The site on this HAD hydrolase-like protein from Bacillales poses a mixed chemical problem: hydrophobic side chains lie beside acidic helix faces and loops with exposed backbone. A nanobody must cover the nonpolar surface while satisfying the polar groups that lose their water. All structures and binding changes described here were computed, and none was measured.

Target sequence: MLQALIFDMDGTLFQTDKILELSLDDTFDHLRSLQLWDTVTPIDKYREIMGVPLPKVWEALLPDHSIEIREQTDAYFLDRIIENIKSGKGSLYPNVKEIFTYIKENNCSIYIASNGLKEYLRAIVTYYALDKWVIE

Starting nanobody: QVKLQQSGGGLVQPGGSLRLSCAASESISGFYYKGWYRQAPGNQRELVATIYKNGDIEYADSVKGRFTISRDNAKNTVYLQMNNLEPGDTAVYYCNLALLNLRLEEIPYWGQGTQVTVSS

Structure prediction before any mutation:
């Protein structure tokens, strides 16, 4: 008998790519407003480097900017991700809540695992009210 | 590839002090977590202390008030000052630094470990 199921948040329950691309565009809008960027958001380049550590991402996207600007950009990006989730601009995959209801009706516990930031995970859990099914 | 070299540690009597160091081969300013874990024989590795990128610091309850974590970005080094050591602090101590990738997934790097033994 199954007693507990562990789900991965990113790419399984939550549509992570959508929120990341939105937040990247927000970040480059901010850079444009500061006269630190003057073209479109480099979405195609971003998509090529999804597994790369963030400092290397900013080195690749902002090679002619100072380390200080790249660090500020990183902080802004992470903050925009949290804010966009809290504003409801993300999405769960279809039928997640129905699946959770079925699992709970069968006396199984639900856990969410993520390699990501705790604040990011909490923002998703809170916005979509997943806490009534999920233990941790 | 980031390399972490630990130093410090050793044998100390109860009430004594030790300072652990963890030197990185690259800048540590971009790391989202900079910290120390420990593992006593037969136990799981547990968090001791960490500095987050925003400067916030977290300590395990068992070391709060006795241990102090700090960093020197110019030397790419993280420190753990351990005061008023107790036999229960005996463990292998590991430094752990982590980056994030673009999907906000942790990329952890671990030091080699250093033994701390508190014995009378």
């Amino acid at each position: 008998m199954l007693q507990a199921l562990i789900f991965d948040m990113d790419g399984t329950l939550f549509q992570t790519d959508k929120i990341l691309e939105l937040s990247l565009d927000d970040t480059f809008d901010h850079l444009r407003s500061l006269q630190l960027w003057d073209t479109v958001t480099p979405i195609d380049k971003y998509r090529e480097i999804m597994g790369v550590p963030l400092p290397k991402v900013w080195e690749a996207l902002l090679p002619d900017h100072s380390i200080e600007i790249r660090e500020q950009t990183d902080a802004y990006f992470l903050d925009r991700i949290i804010e966009n989730i809290k504003s409801g601009k993300g999405s769960l995959y279809p039928n997640v809540k129905e699946i959770f209801t079925y699992i709970k009706e069968n006396n199984c516990s639900i856990y969410i695992a993520s390699n990501g930031l705790k604040e990011y995970l909490r923002a998703i859990v809170t916005y979509y009210a997943l806490d009534k099914w999920v233990i941790e | 590839q980031v390399k972490l070299q630990q130093s410090g540690g050793g044998l100390v009597q109860p009430g004594g002090s030790l300072r652990l160091s963890c030197a990185a081969s690259e800048s540590i300013s971009g790391f989202y977590y900079k910290g120390w874990y420990r593992q006593a024989p037969g136990n799981q590795r547990e968090l001791v202390a960490t500095i987050y990128k925003n400067g916030d610091i977290e300590y395990a309850d068992s070391v709060k008030g006795r241990f102090t974590i700090s960093r020197d970005n110019a030397k790419n080094t993280v420190y753990l000052q351990m005061n008023n050591l107790e036999p229960g602090d005996t463990a292998v101590y590991y430094c752990n630094l982590a980056l994030l990738n673009l999907r906000l997934e942790e990329i952890p790097y671990w030091g080699q470990g250093t033994q701390v033994t508190v014995s009378s």

Residues are numbered sequentially along each chain, without an antibody scheme, and edits always refer to the binder. In the starting design, the first lead, CDR3 lay across the target's Tyr46 to Val57 stretch and reached Ile81 and Tyr120, while CDR1 and CDR2 met target Asp74.

## Y33T and L104Q

With Y33T and L104Q, predicted binding was essentially unaffected, and neither edit was kept. Binder Tyr33 had only grazed target Leu117, so threonine gave up little. Gln104 retained leucine's packing on target Ile81 and lost Tyr120, but gained a backbone hydrogen bond with Leu117, which may have compensated.

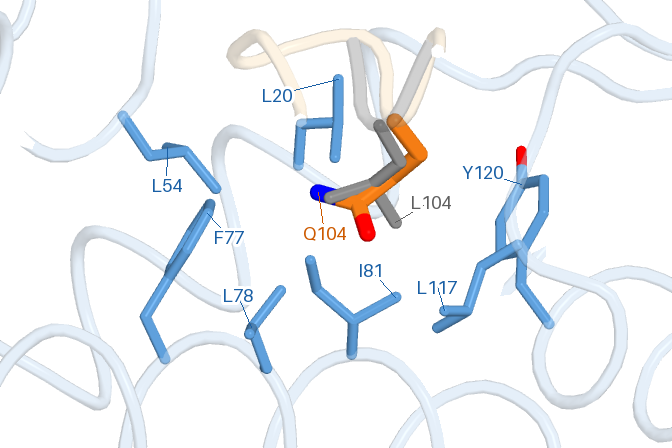
L104Q near target Ile81, Leu117 and Tyr120, with the old side chain gray, the new one orange and target residues blue. Dashes in these pictures mark polar contacts in a single prediction; some don't hold up in repeat predictions, and the text doesn't count them.

## G30Y, K53Y and E105G

The binder was changed by G30Y, K53Y and E105G, with no net effect on modelled binding, so the lead stood. Tyr30 covered target Pro55, Arg70, Glu71 and Asp74, where glycine had scarcely reached Pro55. Tyr53 traded lysine's salt bridge to target Asp74 for packing on Ala75, Leu78 and Asp79 and a hydrogen bond to Asp79. Position 105 remained peripheral. Gains and losses may have cancelled.

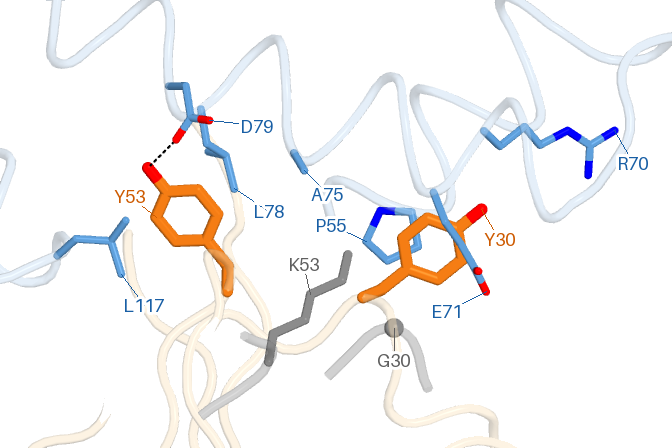
K53Y and G30Y near target Pro55, Glu71, Leu78 and Asp79.

## L104Q and I107Y

L104Q with I107Y made predicted binding far worse than in the current lead, and both were dropped. No reliable pose emerged. Because Gln104 had been tolerated earlier, suspicion fell on replacing Ile107, which had rested on target Pro53, although that edit was never tested alone.

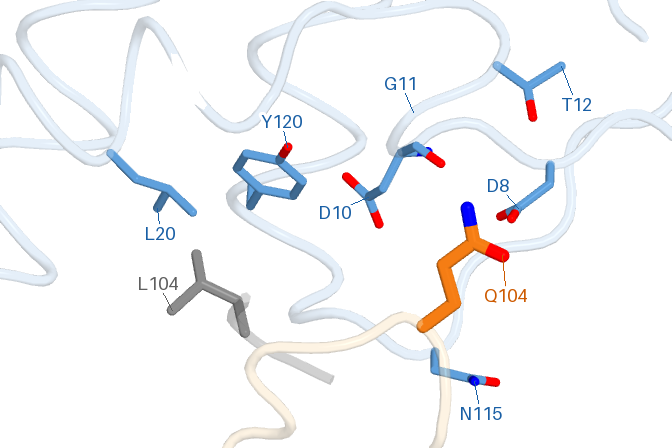
L104Q laid onto the earlier pose, near target Asp10, Leu20 and Tyr120.

## Y52E, N54D and L102S

With Y52E, N54D and L102S, predicted binding improved, and this mutant became the current lead. Neither CDR2 position held a steady contact before or after. Leu102 had packed among target Tyr46, Ile49, Met50, Leu54, Val57 and Phe77. Serine kept Tyr46 and Met50, and hydrogen-bonded to Tyr46 and the backbone of Gly51 and Val52. A small polar residue plausibly suited this exposed backbone, though the acidic edits may also have contributed.

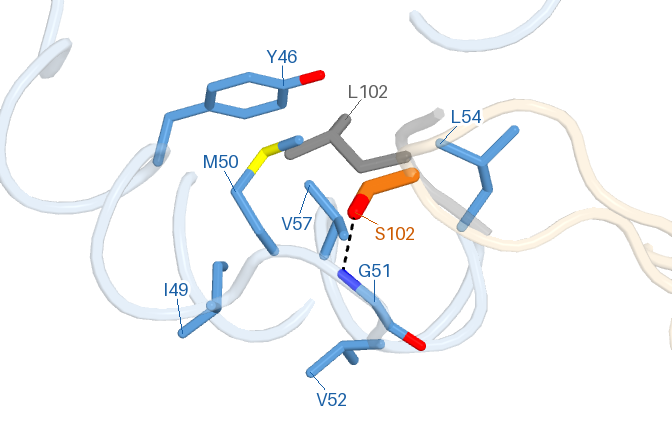
L102S beside target Tyr46, Met50, Gly51 and Val52.

## Y32F and L100G

The edits Y32F and L100G severely impaired modelled binding and were discarded. The mutant had no dependable pose. Binder Tyr32 had packed on target Leu78 and Leu117, while Leu100 had packed on Leu54 and Gly116 and paired its backbone with Leu54. Glycine, which removes the side chain and loosens the loop, seemed the likelier cause.

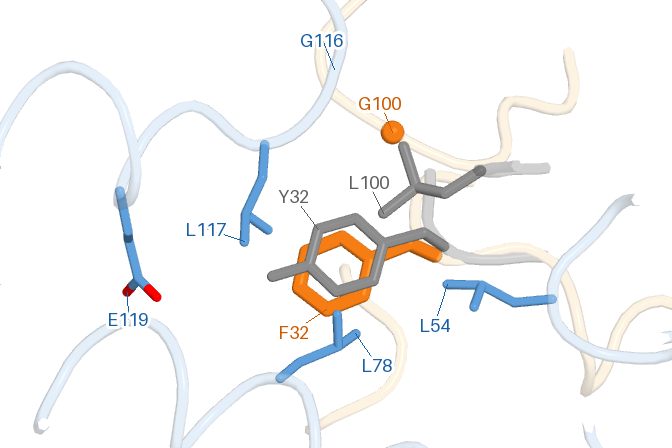
L100G and Y32F laid onto the earlier pose, near target Leu54, Leu78 and Leu117.

## S102L and E105G

After S102L and E105G, computed binding deteriorated, and the lead was retained. Leucine regained target Val57 and kept the backbone pairing with Val52, but lost the hydrogen bonds to Tyr46 and Gly51. Position 105 merely brushed target Asn115 and Gly116 either way. This supported a role for Ser102 without isolating it.

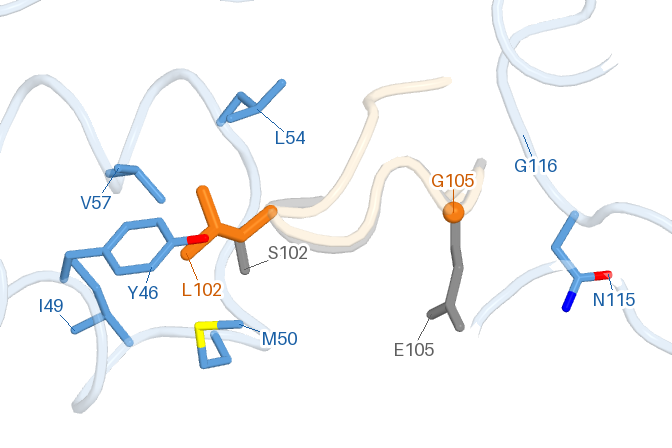
S102L and E105G near target Tyr46, Met50, Val57 and Asn115.

## G30Y

With G30Y alone, predicted binding was about the same, and glycine stayed. The ring packed on target Pro55, Glu71 and Asp74, but binder Lys53 lost its salt bridge to Asp74 and Tyr32 left Leu78. These losses may have offset the added surface.

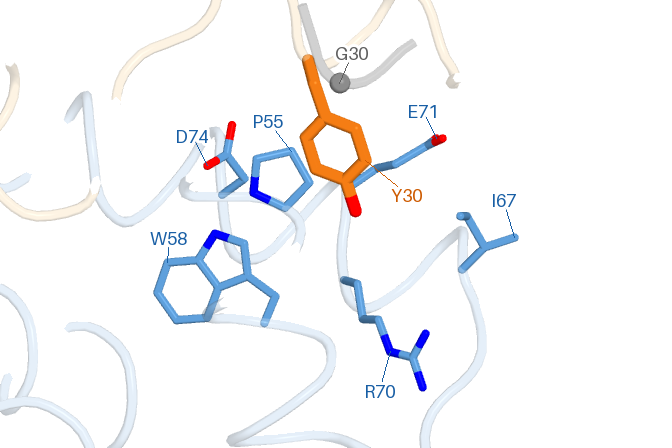
G30Y near target Pro55, Glu71 and Asp74.

## S29K and G30F

The binder was changed by S29K and G30F, and modelled binding strengthened, giving a new lead. Lys29 replaced serine's hydrogen bond to target Glu71 with a salt bridge and packing. Phe30 spread across target Pro55, Ile67, Arg70, Glu71 and Asp74, and the binder's Lys53 salt bridge survived. Charge complementarity and burial of the ring could both have helped, but their shares were not separated.

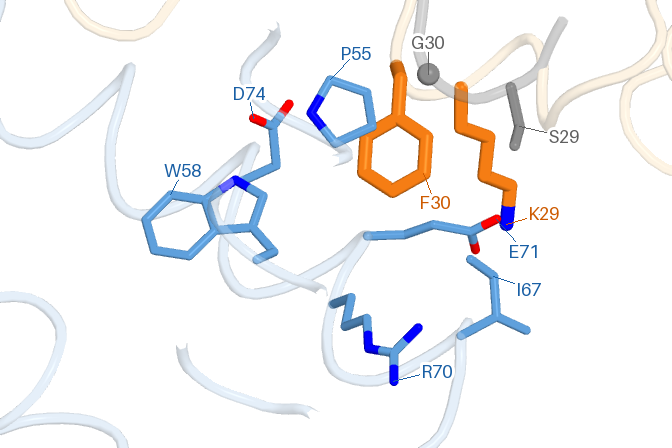
G30F and S29K near target Pro55, Ile67, Arg70 and Glu71.

## L100F

L100F left predicted binding far below that of the current lead and was rejected. Phenylalanine preserved the backbone bond with target Leu54, but gave up packing on Leu54 and Leu78, resting on Gly116 and Leu117. Binder Ser27, Phe30 and Ser102 also lost contacts, suggesting that the rigid ring fitted poorly and disturbed the wider interface.

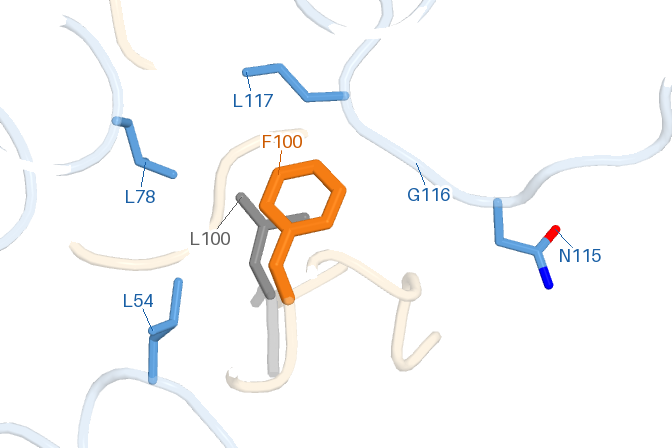
L100F among target Leu54, Leu78, Gly116 and Leu117.

## L99Y

With L99Y, predicted binding suffered, so leucine remained. Tyrosine added target Pro53 to the existing Pro55 contact, yet hydrogen bonds from binder Ser27 to target Glu71 and from binder Ser102 to target Ile49 disappeared. The extra bulk may have shifted both loops.

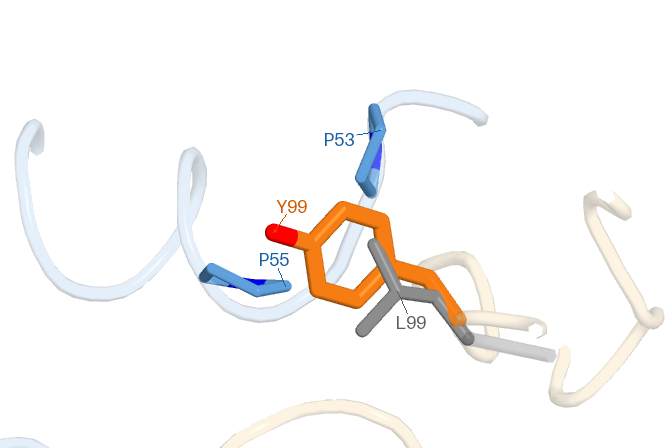
L99Y beside target Pro53 and Pro55.

## S27A, R103Y and L104M

Introducing S27A, R103Y and L104M greatly weakened modelled binding, and none was kept. Ser27 had hydrogen-bonded to target Glu71, Arg103 had lain on Met50, and Leu104 had packed against Leu20, Ile81 and Tyr120. Without a credible pose, the loss could not be assigned to any one edit.

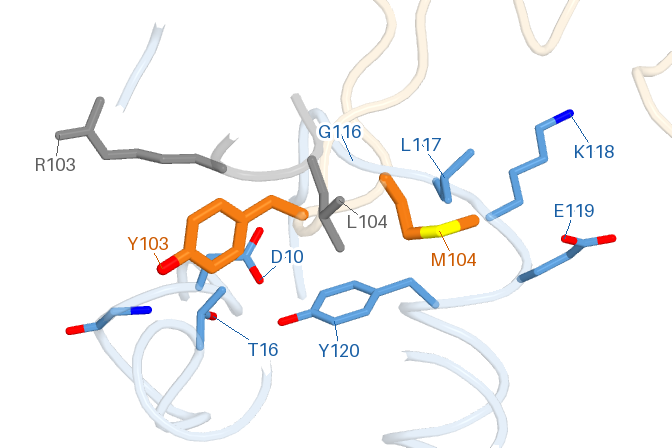
L104M and R103Y laid onto the earlier pose, near target Thr16, Leu117 and Tyr120.

## Y32S

Under Y32S, computed binding held steady, and the edit was not adopted. Serine only grazed target Leu117, on which tyrosine had packed. The ring thus appeared dispensable in this lead, which pointed further to L100G in the earlier Y32F and L100G mutant.

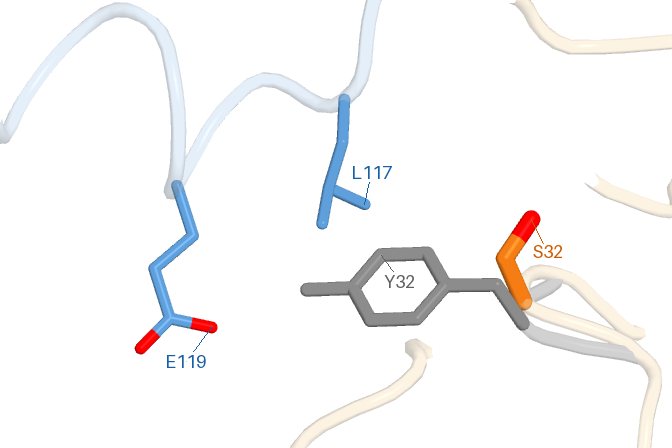
Y32S near target Leu117 and Glu119.

## K29L, N101G and L104D

With K29L, N101G and L104D, predicted binding suffered greatly, and the lead stood. No pose could be trusted. The edits removed the charge paired with target Glu71, the side chain lying on Gly51, and the leucine against Leu20, Ile81 and Tyr120. Burying aspartate there would probably be costly, but any edit could have contributed.

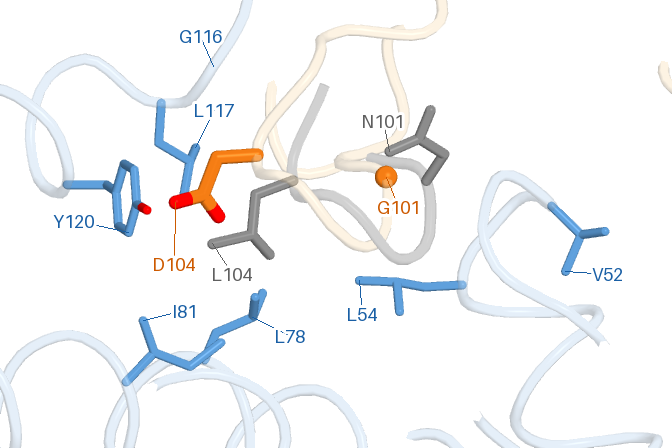
L104D and N101G laid onto the earlier pose, near target Val52, Ile81 and Tyr120.

## S102T and L104Y

The binder was changed by S102T and L104Y, with a large loss of modelled binding, and both were set aside. The pose changed. Thr102 left the target's Tyr46 to Val52 stretch for Leu54, Asp74 and Leu78, while Tyr104 left Leu20, Ile81 and Tyr120 to hydrogen-bond with the backbone of Asn115 to Leu117. Either larger side chain might have been too bulky for its original place.

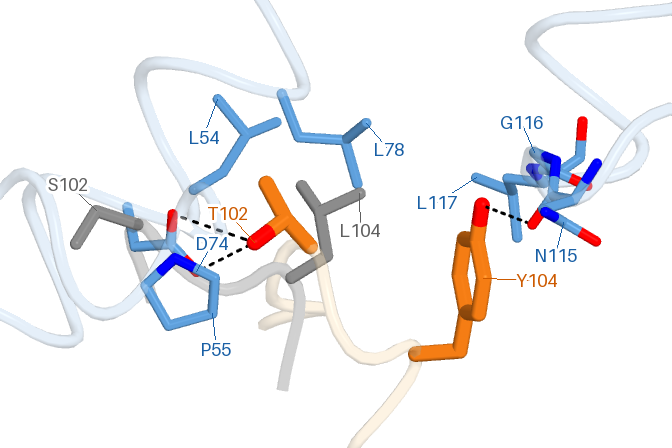
S102T and L104Y near target Leu54, Asp74 and Leu117, with the old binder laid onto the new pose.

## S102I

S102I alone made predicted binding far worse and was rejected. Serine's hydrogen bonds vanished, and isoleucine settled on a different surface, including target Phe100, Ile110 and Val134. Like threonine, isoleucine branches close to the backbone, which may have prevented a close approach to the target's Gly51 loop.

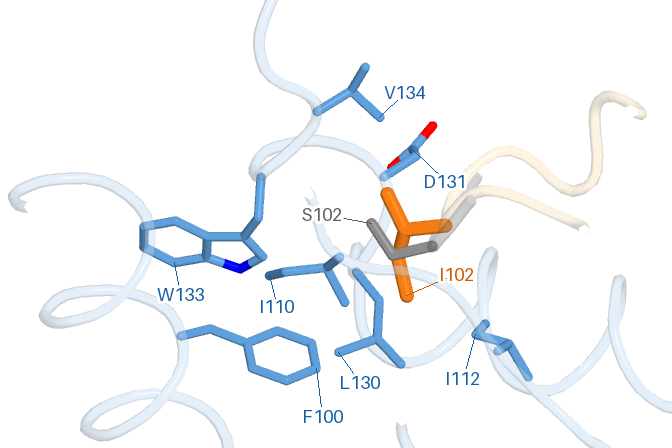
S102I near target Phe100, Ile110 and Val134, with the old binder laid onto the new pose.

## K53R

With K53R, predicted binding improved, and the mutant became the current lead. Lysine had paired with target Asp74. Arginine instead bridged Asp79 and Glu119, hydrogen-bonded to the Ala75 backbone and packed on Leu78 and Leu117. Binder Glu52 also gained a salt bridge to target Lys118. Arginine's reach and broad guanidinium group probably allowed it to link these regions.

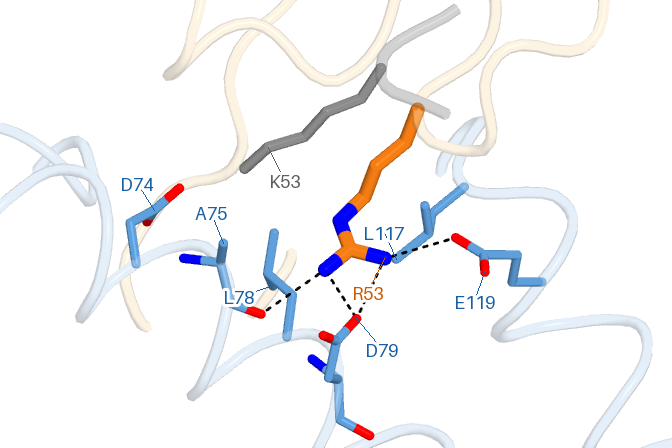
K53R among target Asp74, Ala75, Asp79 and Glu119.

## Y32W, E52Y and E58K

The edits Y32W, E52Y and E58K weakened modelled binding and were not retained. Trp32 kept target Leu117 and exchanged Gly116 for Leu78. Binder Glu52 and Glu58 had formed salt bridges with target Lys118, whereas their replacements made no lasting contact, and Arg53 lost its bridge to target Glu119. Broken charge pairing was the likeliest explanation.

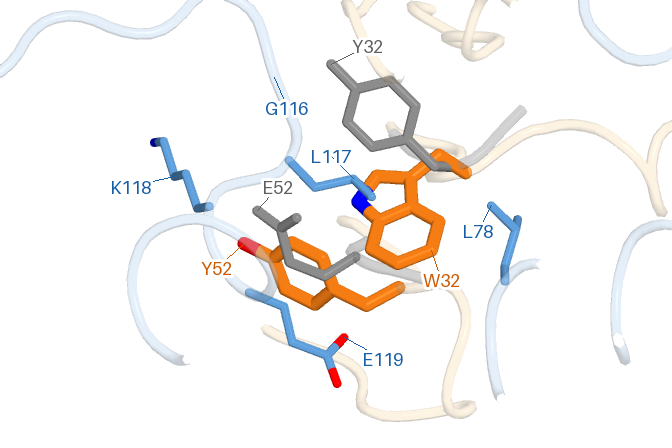
Y32W and E52Y near target Leu78, Leu117, Lys118 and Glu119.

## What the site favored

The best design carried S29K, G30F, Y52E, K53R, N54D and L102S, and was predicted to bind far better than the start, with a confidently modelled interface.

Final nanobody: QVKLQQSGGGLVQPGGSLRLSCAASESIKFFYYKGWYRQAPGNQRELVATIERDGDIEYADSVKGRFTISRDNAKNTVYLQMNNLEPGDTAVYYCNLALLNSRLEEIPYWGQGTQVTVSS

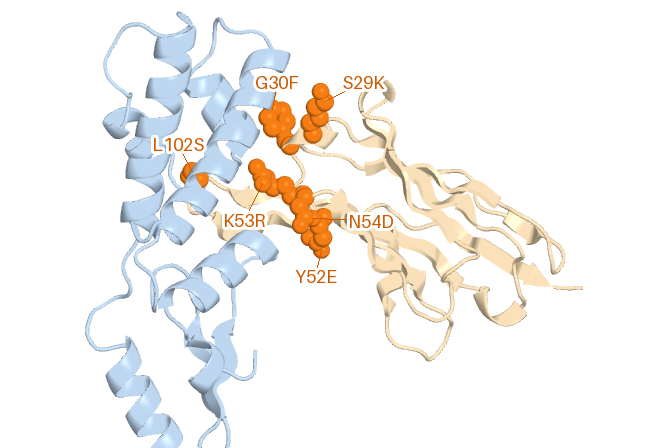
The final complex, with the target pale blue, the binder pale orange and side chains that differ from the start as orange spheres.

In CDR3, the predictions favored leucine at 100, paired with the backbone of target Leu54, and a small hydrogen-bonding serine at 102 against the target's Tyr46 to Val52 stretch. Leu104 suited the hydrophobic patch of target Leu20, Ile81 and Tyr120, although glutamine was tolerated once. Around this core they favored Lys29 with Phe30 at the target's Glu71 helix, Arg53 between target Asp79 and Glu119, and acidic residues at 52 and 58 facing target Lys118. Binder position 32 tolerated a small side chain.

The predictions disfavored aromatic rings at 99 and 100, β-branched residues at 102 and, less certainly, glycine at 100 or loss of the acids facing target Lys118. Added bulk was expected to help only where it left the surrounding hydrogen bonds and charge pairs in place or brought better ones.